Refining an antibody Fv against BolA

The starting design is an antibody Fv that sits across a helical stretch of the cell division protein BolA, from Gammaproteobacteria.

Target: MNPEDVKALLVTELAGCDVSVDGDGRHFDIRIVGDLFKGLRAVQRQQRVYAVLQSQIADGTIHAVNMKIFTPDEL

Starting design: VH: QVQLVESGGGLVKPGGSLRLSCAASGFTSDDSLDTWIRQAPGQGLEWVSYIFVFLGTIYYADSVKGRFTISRDNAKNSLFLQMNSLRVEDTAVYYCARLDLTSGEEVWGQGTTVTVSS VL: DIQMTQSPSSLSASVGDRVTITCRASQSIYSDLNWYQQKPGKAPKLLIYAASYLESGVPSRFSGSGSGTDFTLTISSLQPEDFATYYCQQSYNVSNFTFGQGTRLEIK

Structure prediction before any mutation:
Amino acid sequence: MNPEDVKALLVTELAGCDVSVDGDGRHFDIRIVGDLFKGLRAVQRQQRVYAVLQSQIADGTIHAVNMKIFTPDEL
Amino acid sequence: QVQLVESGGGLVKPGGSLRLSCAASGFTSDDSLDTWIRQAPGQGLEWVSYIFVFLGTIYYADSVKGRFTISRDNAKNSLFLQMNSLRVEDTAVYYCARLDLTSGEEVWGQGTTVTVSS
Amino acid sequence: DIQMTQSPSSLSASVGDRVTITCRASQSIYSDLNWYQQKPGKAPKLLIYAASYLESGVPSRFSGSGSGTDFTLTISSLQPEDFATYYCQQSYNVSNFTFGQGTRLEIK
């Protein structure tokens, strides 16, 4: 699975977010900016992203994910 | 609304075992972060283990890995901590805490005391 | 591991005083910092999340600030019920949440 595939999943499911994905096909660095994270704690934001990728993580297609999750206000 | 009650604490000798329970009551989400935190007498807070309930992901503090096991019974809305090979330094008040990942509401129990002593 | 160092470890203050407690992370945690209050014999209570957001029901005299490695909890006018121990906690590293060692705030 390449970074573009991961980005496509995230953009589809996380409406209105700016998504950037780097990685080697198994380990990915994800940066997401969106208003939908406003008022959420760090672990809530991470759970929202993990939920989109859950099946790929569970079947081993995605091995590891590093996430940086922001609202526009925080940047 | 959500209330958490810990039980199962007590006095145990080094090398022994205890099983802690945390029963939740009230309306709850199926998507929470459930945590065990401990506090030794006169000391600060130390996280022990937590579980992302929906995803099933589990983490342990290095000090308890291989000795403690976190688990849930979703039908009973209960969280457990199986503590094996107990050491004197495991003596603490053990709290359970639940963070509803949808609403952000965080609830703590009142704690249960574990004493590991000869 | 991300180590959290609080300063001071204890302080005495009078009702009405402005109180400042600091927390330093051993690496950048961006804004993933919580503040908890604990009274003797009670479970901790969340005050501040994401460095500066006030938890529902927490009085407005409490405020949080900072990002990166340096964070501050401020009580603008100390009340009798604010005498407690305060902990910072990082939630940036989901595999290892860590607390500061605590700051005991005592009545003068």
């Amino acid at each position: 699975m390449n970074p573009e595939d991961v980005k496509a999943l995230l953009v589809t499911e996380l409406a209105g977010c700016d998504v950037s994905v780097d990685g080697d096909g198994r380990h990915f660095d994800i940066r997401i900016v969106g208003d939908l994270f406003k008022g959420l704690r760090a672990v809530q934001r991470q759970q929202r992203v993990y939920a989109v990728l859950q099946s790929q993580i569970a079947d081993g297609t995605i091995h590891a994910v590093n996430m940086k999750i922001f609202t526009p206000d925080e940047l | 609304q959500v209330q958490l009650v810990e039980s199962g604490g007590g006095l145990v000798k080094p090398g022994g075992s205890l099983r802690l329970s945390c029963a939740a009551s009230g309306f709850t989400s199926d998507d929470s972060l459930d945590t065990w935190i401990r506090q030794a007498p006169g000391q600060g807070l130390e996280w022990v283990s937590y579980i992302f309930v929906f995803l099933g992901t589990i983490y342990y503090a290095d000090s308890v890995k291989g000795r403690f096991t976190i688990s849930r019974d979703n039908a009973k809305n209960s969280l457990f901590l199986q503590m094996n090979s107990l050491r004197v330094e495991d003596t603490a008040v053990y709290y359970c805490a639940r963070l509803d990942l949808t609403s952000g509401e965080e609830v703590w129990g009142q704690g249960t005391t574990v004493t590991v002593s000869s | 591991d991300i180590q959290m160092t609080q300063s001071p470890s204890s302080l005495s203050a009078s009702v009405g005083d402005r109180v400042t407690i600091t927390c330093r992370a051993s690496q950048s945690i961006y804004s993933d910092l919580n503040w908890y209050q604990q009274k003797p014999g009670k479970a901790p209570k969340l005050l501040i999340y994401a460095a500066s957001y006030l938890e529902s029901g927490v009085p407005s005299r409490f405020s949080g600030s900072g990002s990166g490695t340096d964070f501050t909890l401020t009580i603008s006018s100390l009340q009798p019920e604010d005498f407690a121990t305060y902990y910072c906690q990082q939630s940036y590293n989901v595999s290892n949440f860590t607390f500061g060692q605590g700051t005991r705030l005592e009545i003068k």

Heavy and light chain residues carry the prefixes H: and L:, and target residues have none. Numbering is sequential along each chain rather than by an antibody scheme. Every structure and outcome here is computed, not measured.

H:Leu33, H:Phe52, H:Leu101 and L:Phe97 gather around Val43. Further along that helix, L:Val94 meets Gln46, H:Asp31 hydrogen bonds to Gln47, and H:Phe54 and H:Leu55 cover Tyr50 and Gln54 between them. The H:Leu101 backbone hydrogen bonds to Gln44 and Arg48. In the preceding loop, Arg41 forms a salt bridge with H:Glu106, and L:Tyr49 and L:Tyr53 lie beside Gly39. L:Tyr30 rests on Phe70 in a strand. Each design is compared with the baseline, the best design so far.

Per the model, H:D31N probably does not alter affinity for the target. In CDR-H1, Asn keeps the hydrogen bond that Asp makes to Gln47, though the packing there fades, as does the H:Leu101 backbone bond to Arg48. Gln47 is neutral, so its partner apparently needs no charge. The swap is set aside.

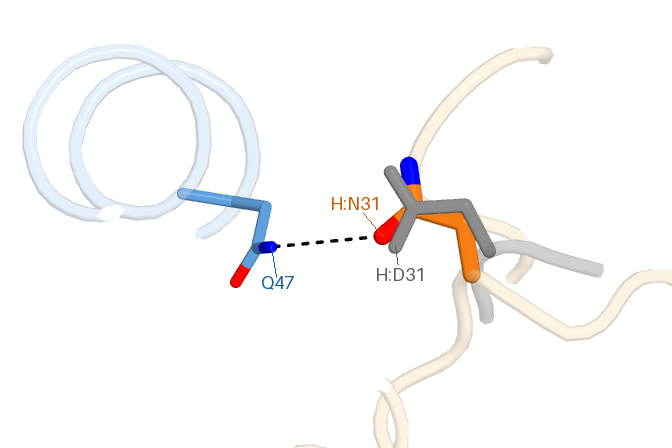
H:D31N beside Gln47, with the old side chain in gray, the new one in orange and the target in blue. Here and below, any dashes link polar atoms that lie close in one sampled model; the text counts only contacts that most of the models share.

My guess from the modelling is that H:L55M leaves binding unchanged. In CDR-H2, Leu lies against Tyr50 and Gln54, while Met keeps only Tyr50. Both offer the ring a nonpolar surface of similar size, which may explain the tie. The baseline stays.

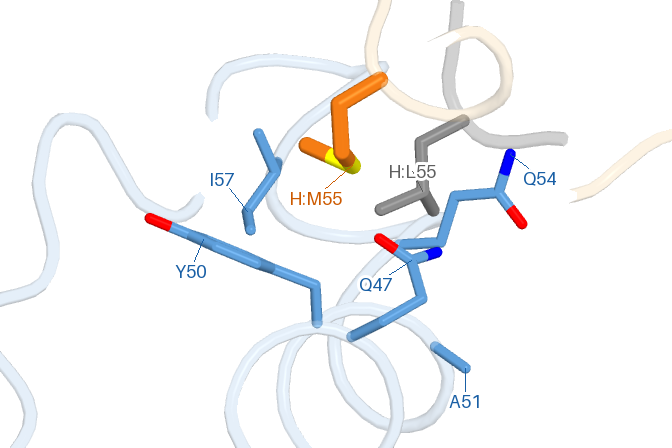
H:L55M with Gln47, Tyr50, Ala51, Gln54 and Ile57.

Carrying L:V94L, the binder is predicted to attach to the target more firmly. This CDR-L3 position packs against Gln46 before and after, but Leu reaches one carbon further and may fit the helix surface better. Elsewhere, L:Tyr30 gains contact with Leu75, L:Ser31 with Glu74 and L:Tyr49 with Gly39. This design becomes the baseline.

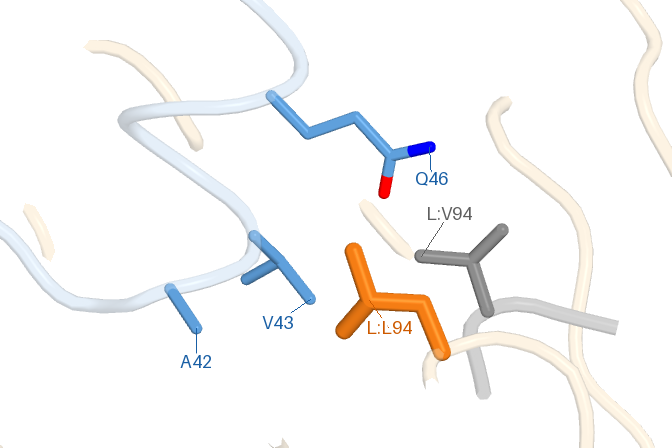
L:V94L with Ala42, Val43 and Gln46.

If this baseline takes on H:L55M, its modelled engagement with the target will likely be preserved. Met now keeps Tyr50 and Gln54 and extends to Ile57, and H:Phe52 also reaches Tyr50. Those gains may be offset by the loss of H:Asp31 packing on Gln47 and of the H:Leu101 bond to Arg48. Leu stays.

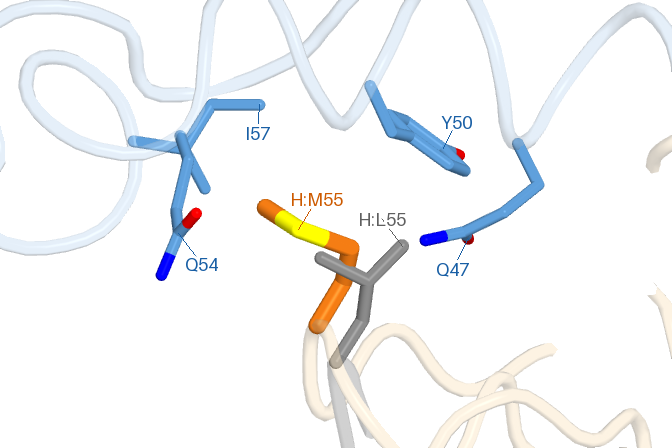
H:L55M with Gln47, Tyr50, Gln54 and Ile57.

The predicted grip of the H:E106Q + L:D32W variant loosens drastically. The model cannot place this binder with confidence, so there are no new contacts to read. Gln removes the CDR-H3 charge that pairs with Arg41, and Trp puts a large ring in CDR-L1 where Asp only grazes Ala42. Either could be responsible, and neither is kept.

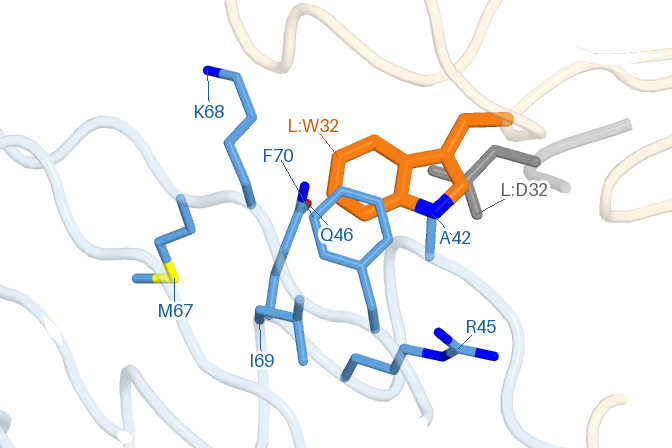
L:D32W with target residues including Ala42, Arg45, Gln46 and Phe70.

Per the model, H:L33Q probably lowers affinity. Leu in CDR-H1 packs against Val43, whereas Gln hardly reaches it. A polar amide is presumably a poor partner for valine's methyl groups. Light chain contacts with Glu74, Leu75 and the Gly39 backbone also lapse, and Leu is retained.

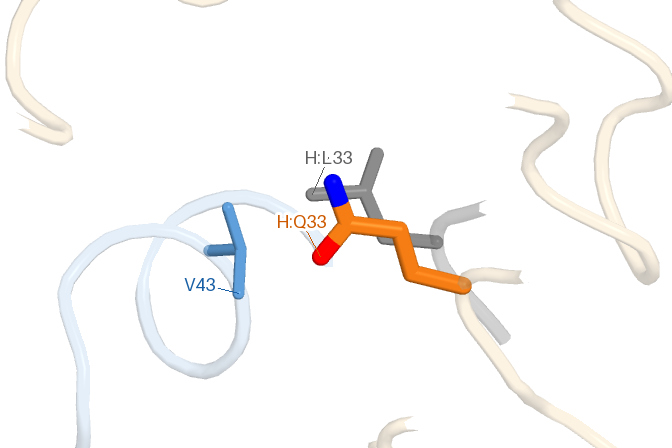
H:L33Q beside Val43.

My guess, going by the prediction, is that H:D30N leaves binding as it is. Neither Asp nor Asn at this CDR-H1 position makes lasting contact with the target, so the charge seems to matter little. The baseline stands.

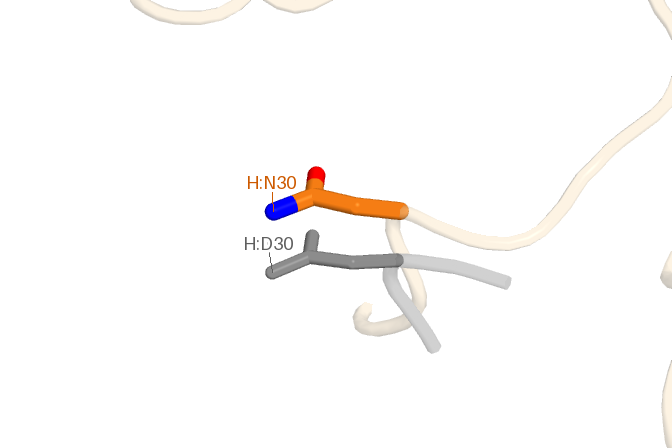
H:D30N, with no target residue near enough to draw.

Carrying H:L55M + L:Y30G, the binder is expected to attach less firmly. Met keeps Tyr50 and trades Gln54 for Ile57. In CDR-L1, Gly has no side chain to replace the Tyr ring against Phe70 and Leu75. Since H:L55M alone is neutral on this baseline, the missing ring is the likely cause. The pair is dropped.

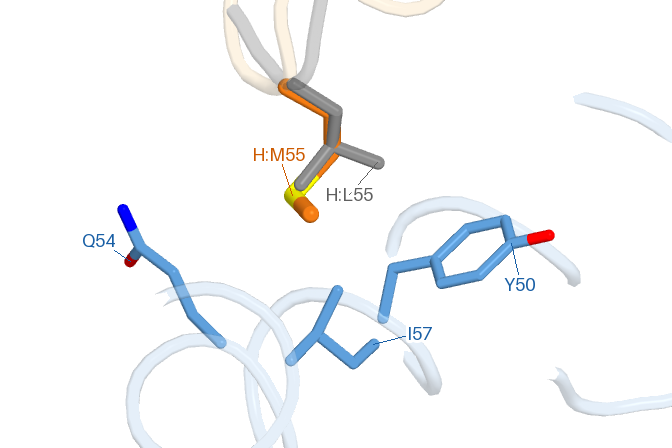
H:L55M with Tyr50, Gln54 and Ile57.

If the binder takes on H:S103I + L:Y53D, its predicted engagement will likely be impaired. In CDR-H3, Ile merely brushes Gln44, as Ser does. In CDR-L2, Tyr covers Gly39 and hydrogen bonds to its backbone, while the shorter Asp scarcely makes contact. That loss is a plausible cause, but the swaps are not tested apart. Both are discarded.

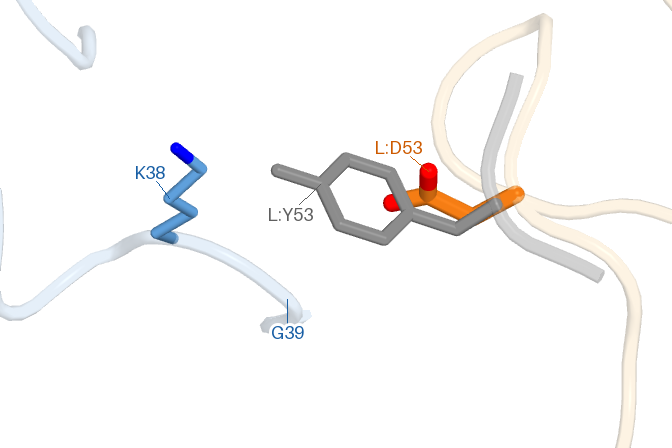
L:Y53D with Lys38 and Gly39.

The modelled grip of the H:L33I + L:D32I variant loosens sharply. H:Ile33 still packs on Val43, and L:Ile32 meets Phe70 where Asp skims Ala42. Around them the interface rearranges: H:Phe52 leaves Val43 as H:Leu99 and L:Phe97 move in, and hydrogen bonds to Arg48 and Gly39 disappear. Either Ile, branched close to the backbone, might disturb the fit. The baseline is unchanged.

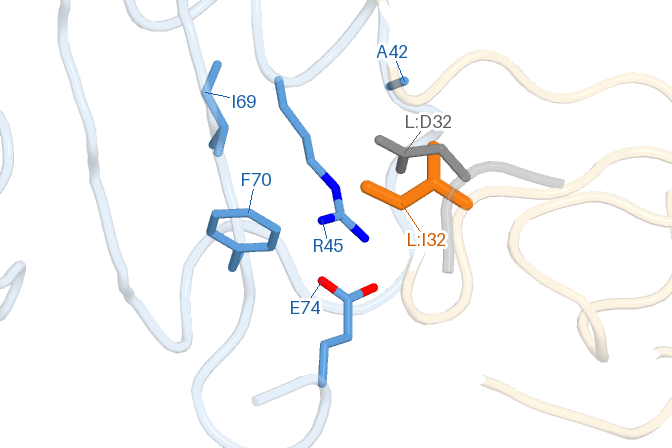
L:D32I with Ala42, Arg45, Ile69, Phe70 and Glu74.

Per the model, H:D31Q + H:E106Y probably lowers affinity. Gln keeps the hydrogen bond to Gln47 but not the packing, and Tyr replaces the Arg41 salt bridge with a glancing contact. Arg41 finds new partners in L:Glu55 and the H:Gly104 backbone while losing L:Tyr36. This suggests the original pairing is hard to replace, although H:D31Q may share the blame. Neither swap is adopted.

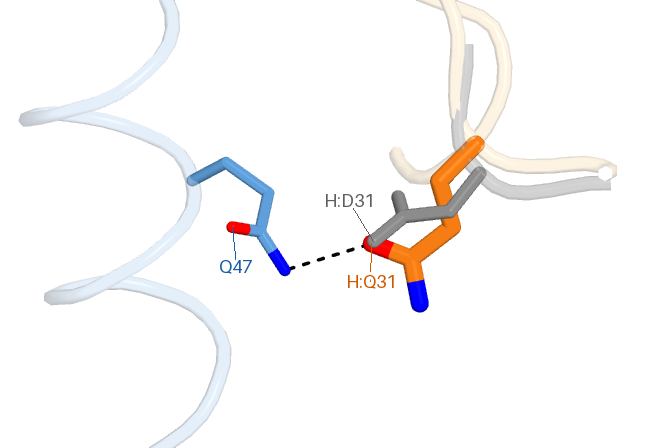
H:D31Q beside Gln47.

My guess from the computed result is that L:L94R leaves binding about the same. Arg keeps the Gln46 contact and reaches Tyr50, its long carbon stem perhaps standing in for Leu. Elsewhere, the H:Thr102 backbone gains a bond to Gln44, while light chain contacts with Glu74, Leu75 and the Gly39 backbone are lost. Leu remains.

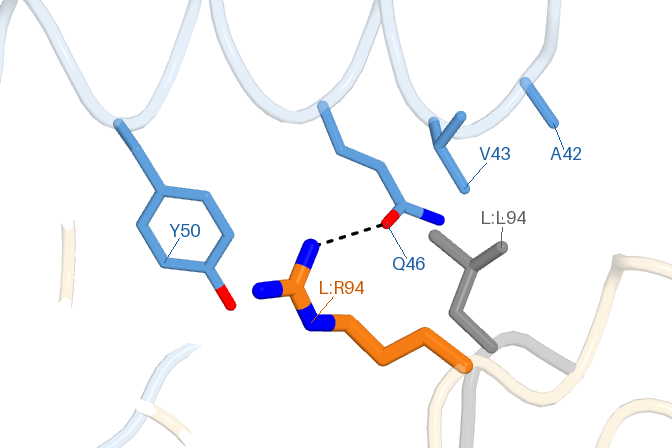
L:L94R with Ala42, Val43, Gln46 and Tyr50.

Carrying L:Y49N, the binder is predicted to attach more firmly. At this framework position, Tyr packs against Gly39 and Arg41 and hydrogen bonds to the Gly39 backbone, while Asn only brushes them, so the local contacts do not explain the gain. Removing bulk may let the rest settle: the H:Thr102 backbone now bonds to Arg48, L:Ser31 bonds to Glu74, and L:Tyr30 moves from Leu75 to Glu74. Despite losing hydrogen bonds from L:Tyr36 and L:Tyr53, this design becomes the baseline.

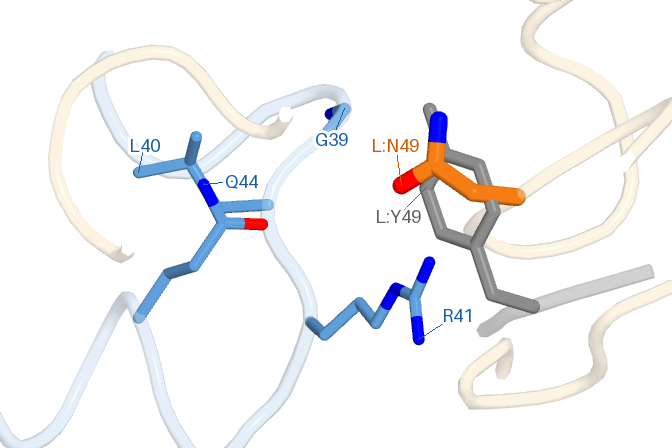
L:Y49N with Gly39, Leu40, Arg41 and Gln44.

If the binder takes on H:D31N + L:N49Y, its computed engagement will likely be impaired. H:Asn31 keeps the hydrogen bond to Gln47, and the restored Tyr regains its hold on Gly39 and Arg41. However, both CDR-H3 backbone bonds to Arg48 vanish, and L:Tyr30 leaves Glu74. Because H:D31N is neutral in the starting design, the returning ring is the likelier cause. The baseline keeps L:Asn49.

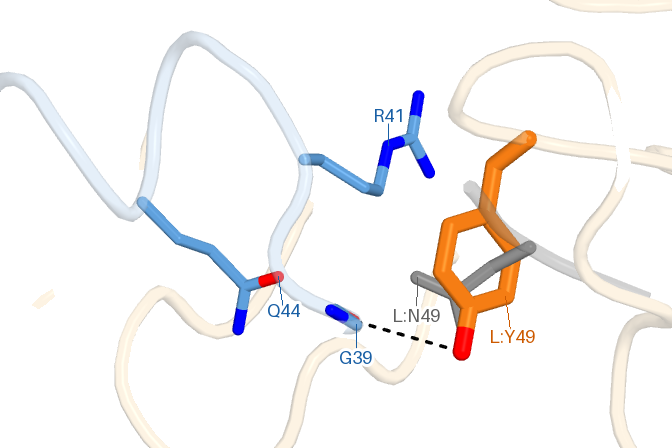
L:N49Y with Gly39, Arg41 and Gln44.

The predicted grip of the L:L94Y variant loosens greatly. In the current baseline, Leu nestles against Ala42, Val43 and Gln46, whereas Tyr retains only Gln46. Since the long but flexible Arg is tolerated here, the trouble is probably the ring's rigid, broad shape. The swap is rejected.

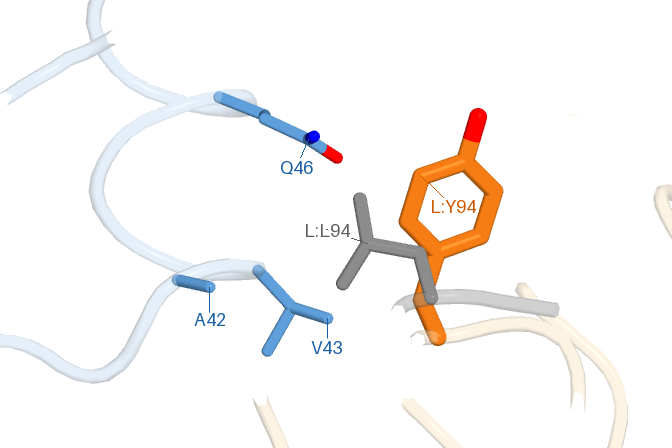
L:L94Y with Ala42, Val43 and Gln46.

Per the model, L:S31I probably lowers affinity a great deal. In CDR-L1, Ser donates a hydrogen bond to Glu74, while Ile can only pack against it, leaving a nonpolar group beside a charge. Its bulk may also unsettle its neighbors, since L:Tyr30 leaves Glu74, L:Asp32 loses a bond to the Ala42 backbone, and L:Ala50 leaves Gly39. Ser stays.

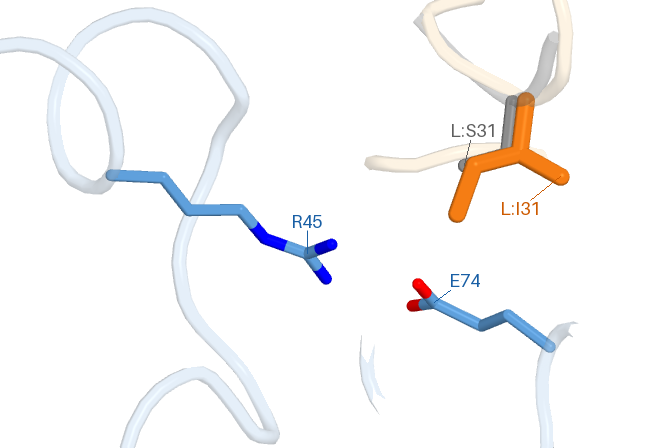
L:S31I with Arg45 and Glu74, the old binder laid onto the new pose.

My guess from the model is that L:A50L weakens binding. Ala in CDR-L2 fits against Gly39, but Leu meets Arg41 and Ala42 instead, and the binder shifts on the target. CDR-H2 gains contacts, yet both CDR-H3 backbone bonds to Arg48 are lost. The site seems too tight for the larger side chain, and Ala is kept.

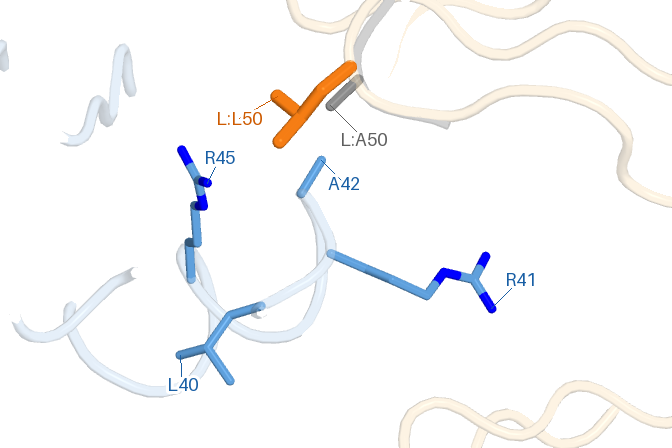
L:A50L with Leu40, Arg41, Ala42 and Arg45, the old binder laid onto the new pose.

Carrying H:D31N + H:L55M, the binder is predicted to attach more firmly. Asn packs against Gln47 without the hydrogen bond that Asp makes. Met adds Ile57 to the Tyr50 contact, and H:Phe52 gains Gln47 and Tyr50, suggesting closer packing along the helix. Each swap is neutral alone on earlier baselines, so the gain could come from their pairing or from the changed background. Both are carried forward.

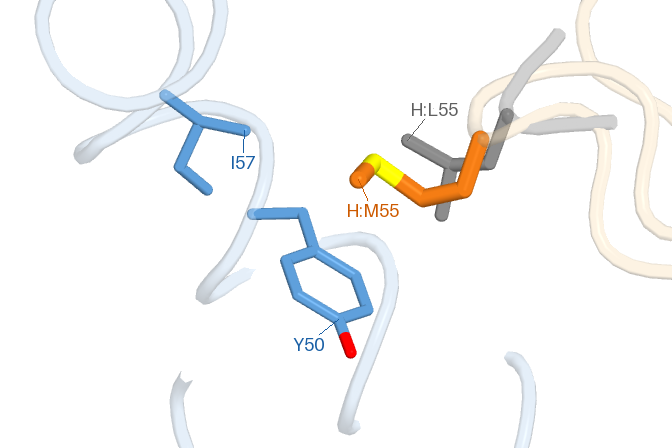
H:L55M with Tyr50 and Ile57.

This design, with H:D31N + H:L55M + L:Y49N + L:V94L, is the best overall. It is predicted to bind far better than the start, and its interface is modelled with confidence. In it, L:Asn49 hydrogen bonds to both Arg41 and the Gly39 backbone.

Final design: VH: QVQLVESGGGLVKPGGSLRLSCAASGFTSDNSLDTWIRQAPGQGLEWVSYIFVFMGTIYYADSVKGRFTISRDNAKNSLFLQMNSLRVEDTAVYYCARLDLTSGEEVWGQGTTVTVSS VL: DIQMTQSPSSLSASVGDRVTITCRASQSIYSDLNWYQQKPGKAPKLLINAASYLESGVPSRFSGSGSGTDFTLTISSLQPEDFATYYCQQSYNLSNFTFGQGTRLEIK

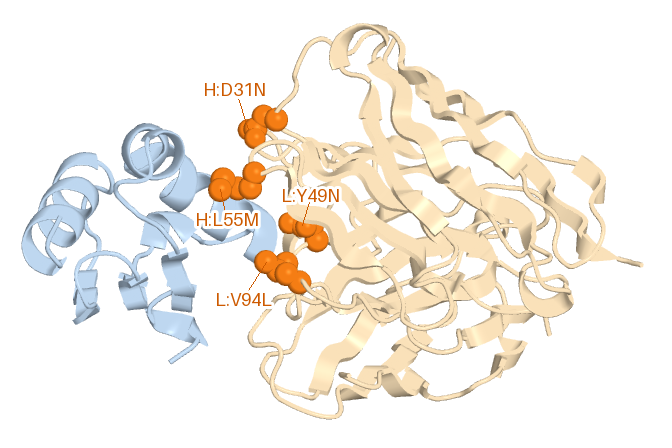
The whole final complex, with the target in pale blue, the binder in pale orange and the side chains that differ from the start as orange spheres.

The predictions favor a binder that covers the helix from Ala42 to Ile57 with well-fitted nonpolar side chains. Val43 is central, held by H:Leu33, H:Phe52, H:Leu101 and L:Leu94, and a polar Gln at H:33 is disfavored. L:94 suits Leu and tolerates Arg, but not Tyr. Tyr50 takes H:Phe52, H:Phe54 and a Leu or Met at H:55, with Met preferred only in the design that also has H:Asn31 and L:Asn49. The CDR-H3 backbone supplies hydrogen bonds to Gln44 and Arg48.

At the Gly39 to Arg41 loop, the predictions favor modest side chains, Asn at L:49 and Ala at L:50, over bulkier ones. Near Phe70 and Glu74, they favor a ring at L:30 and a small hydrogen bond donor at L:31, where Ile should be avoided. H:Glu106 opposite Arg41, L:Asp32 by Ala42 and L:Tyr53 over Gly39 also seem worth keeping, though the evidence for these comes only from paired swaps.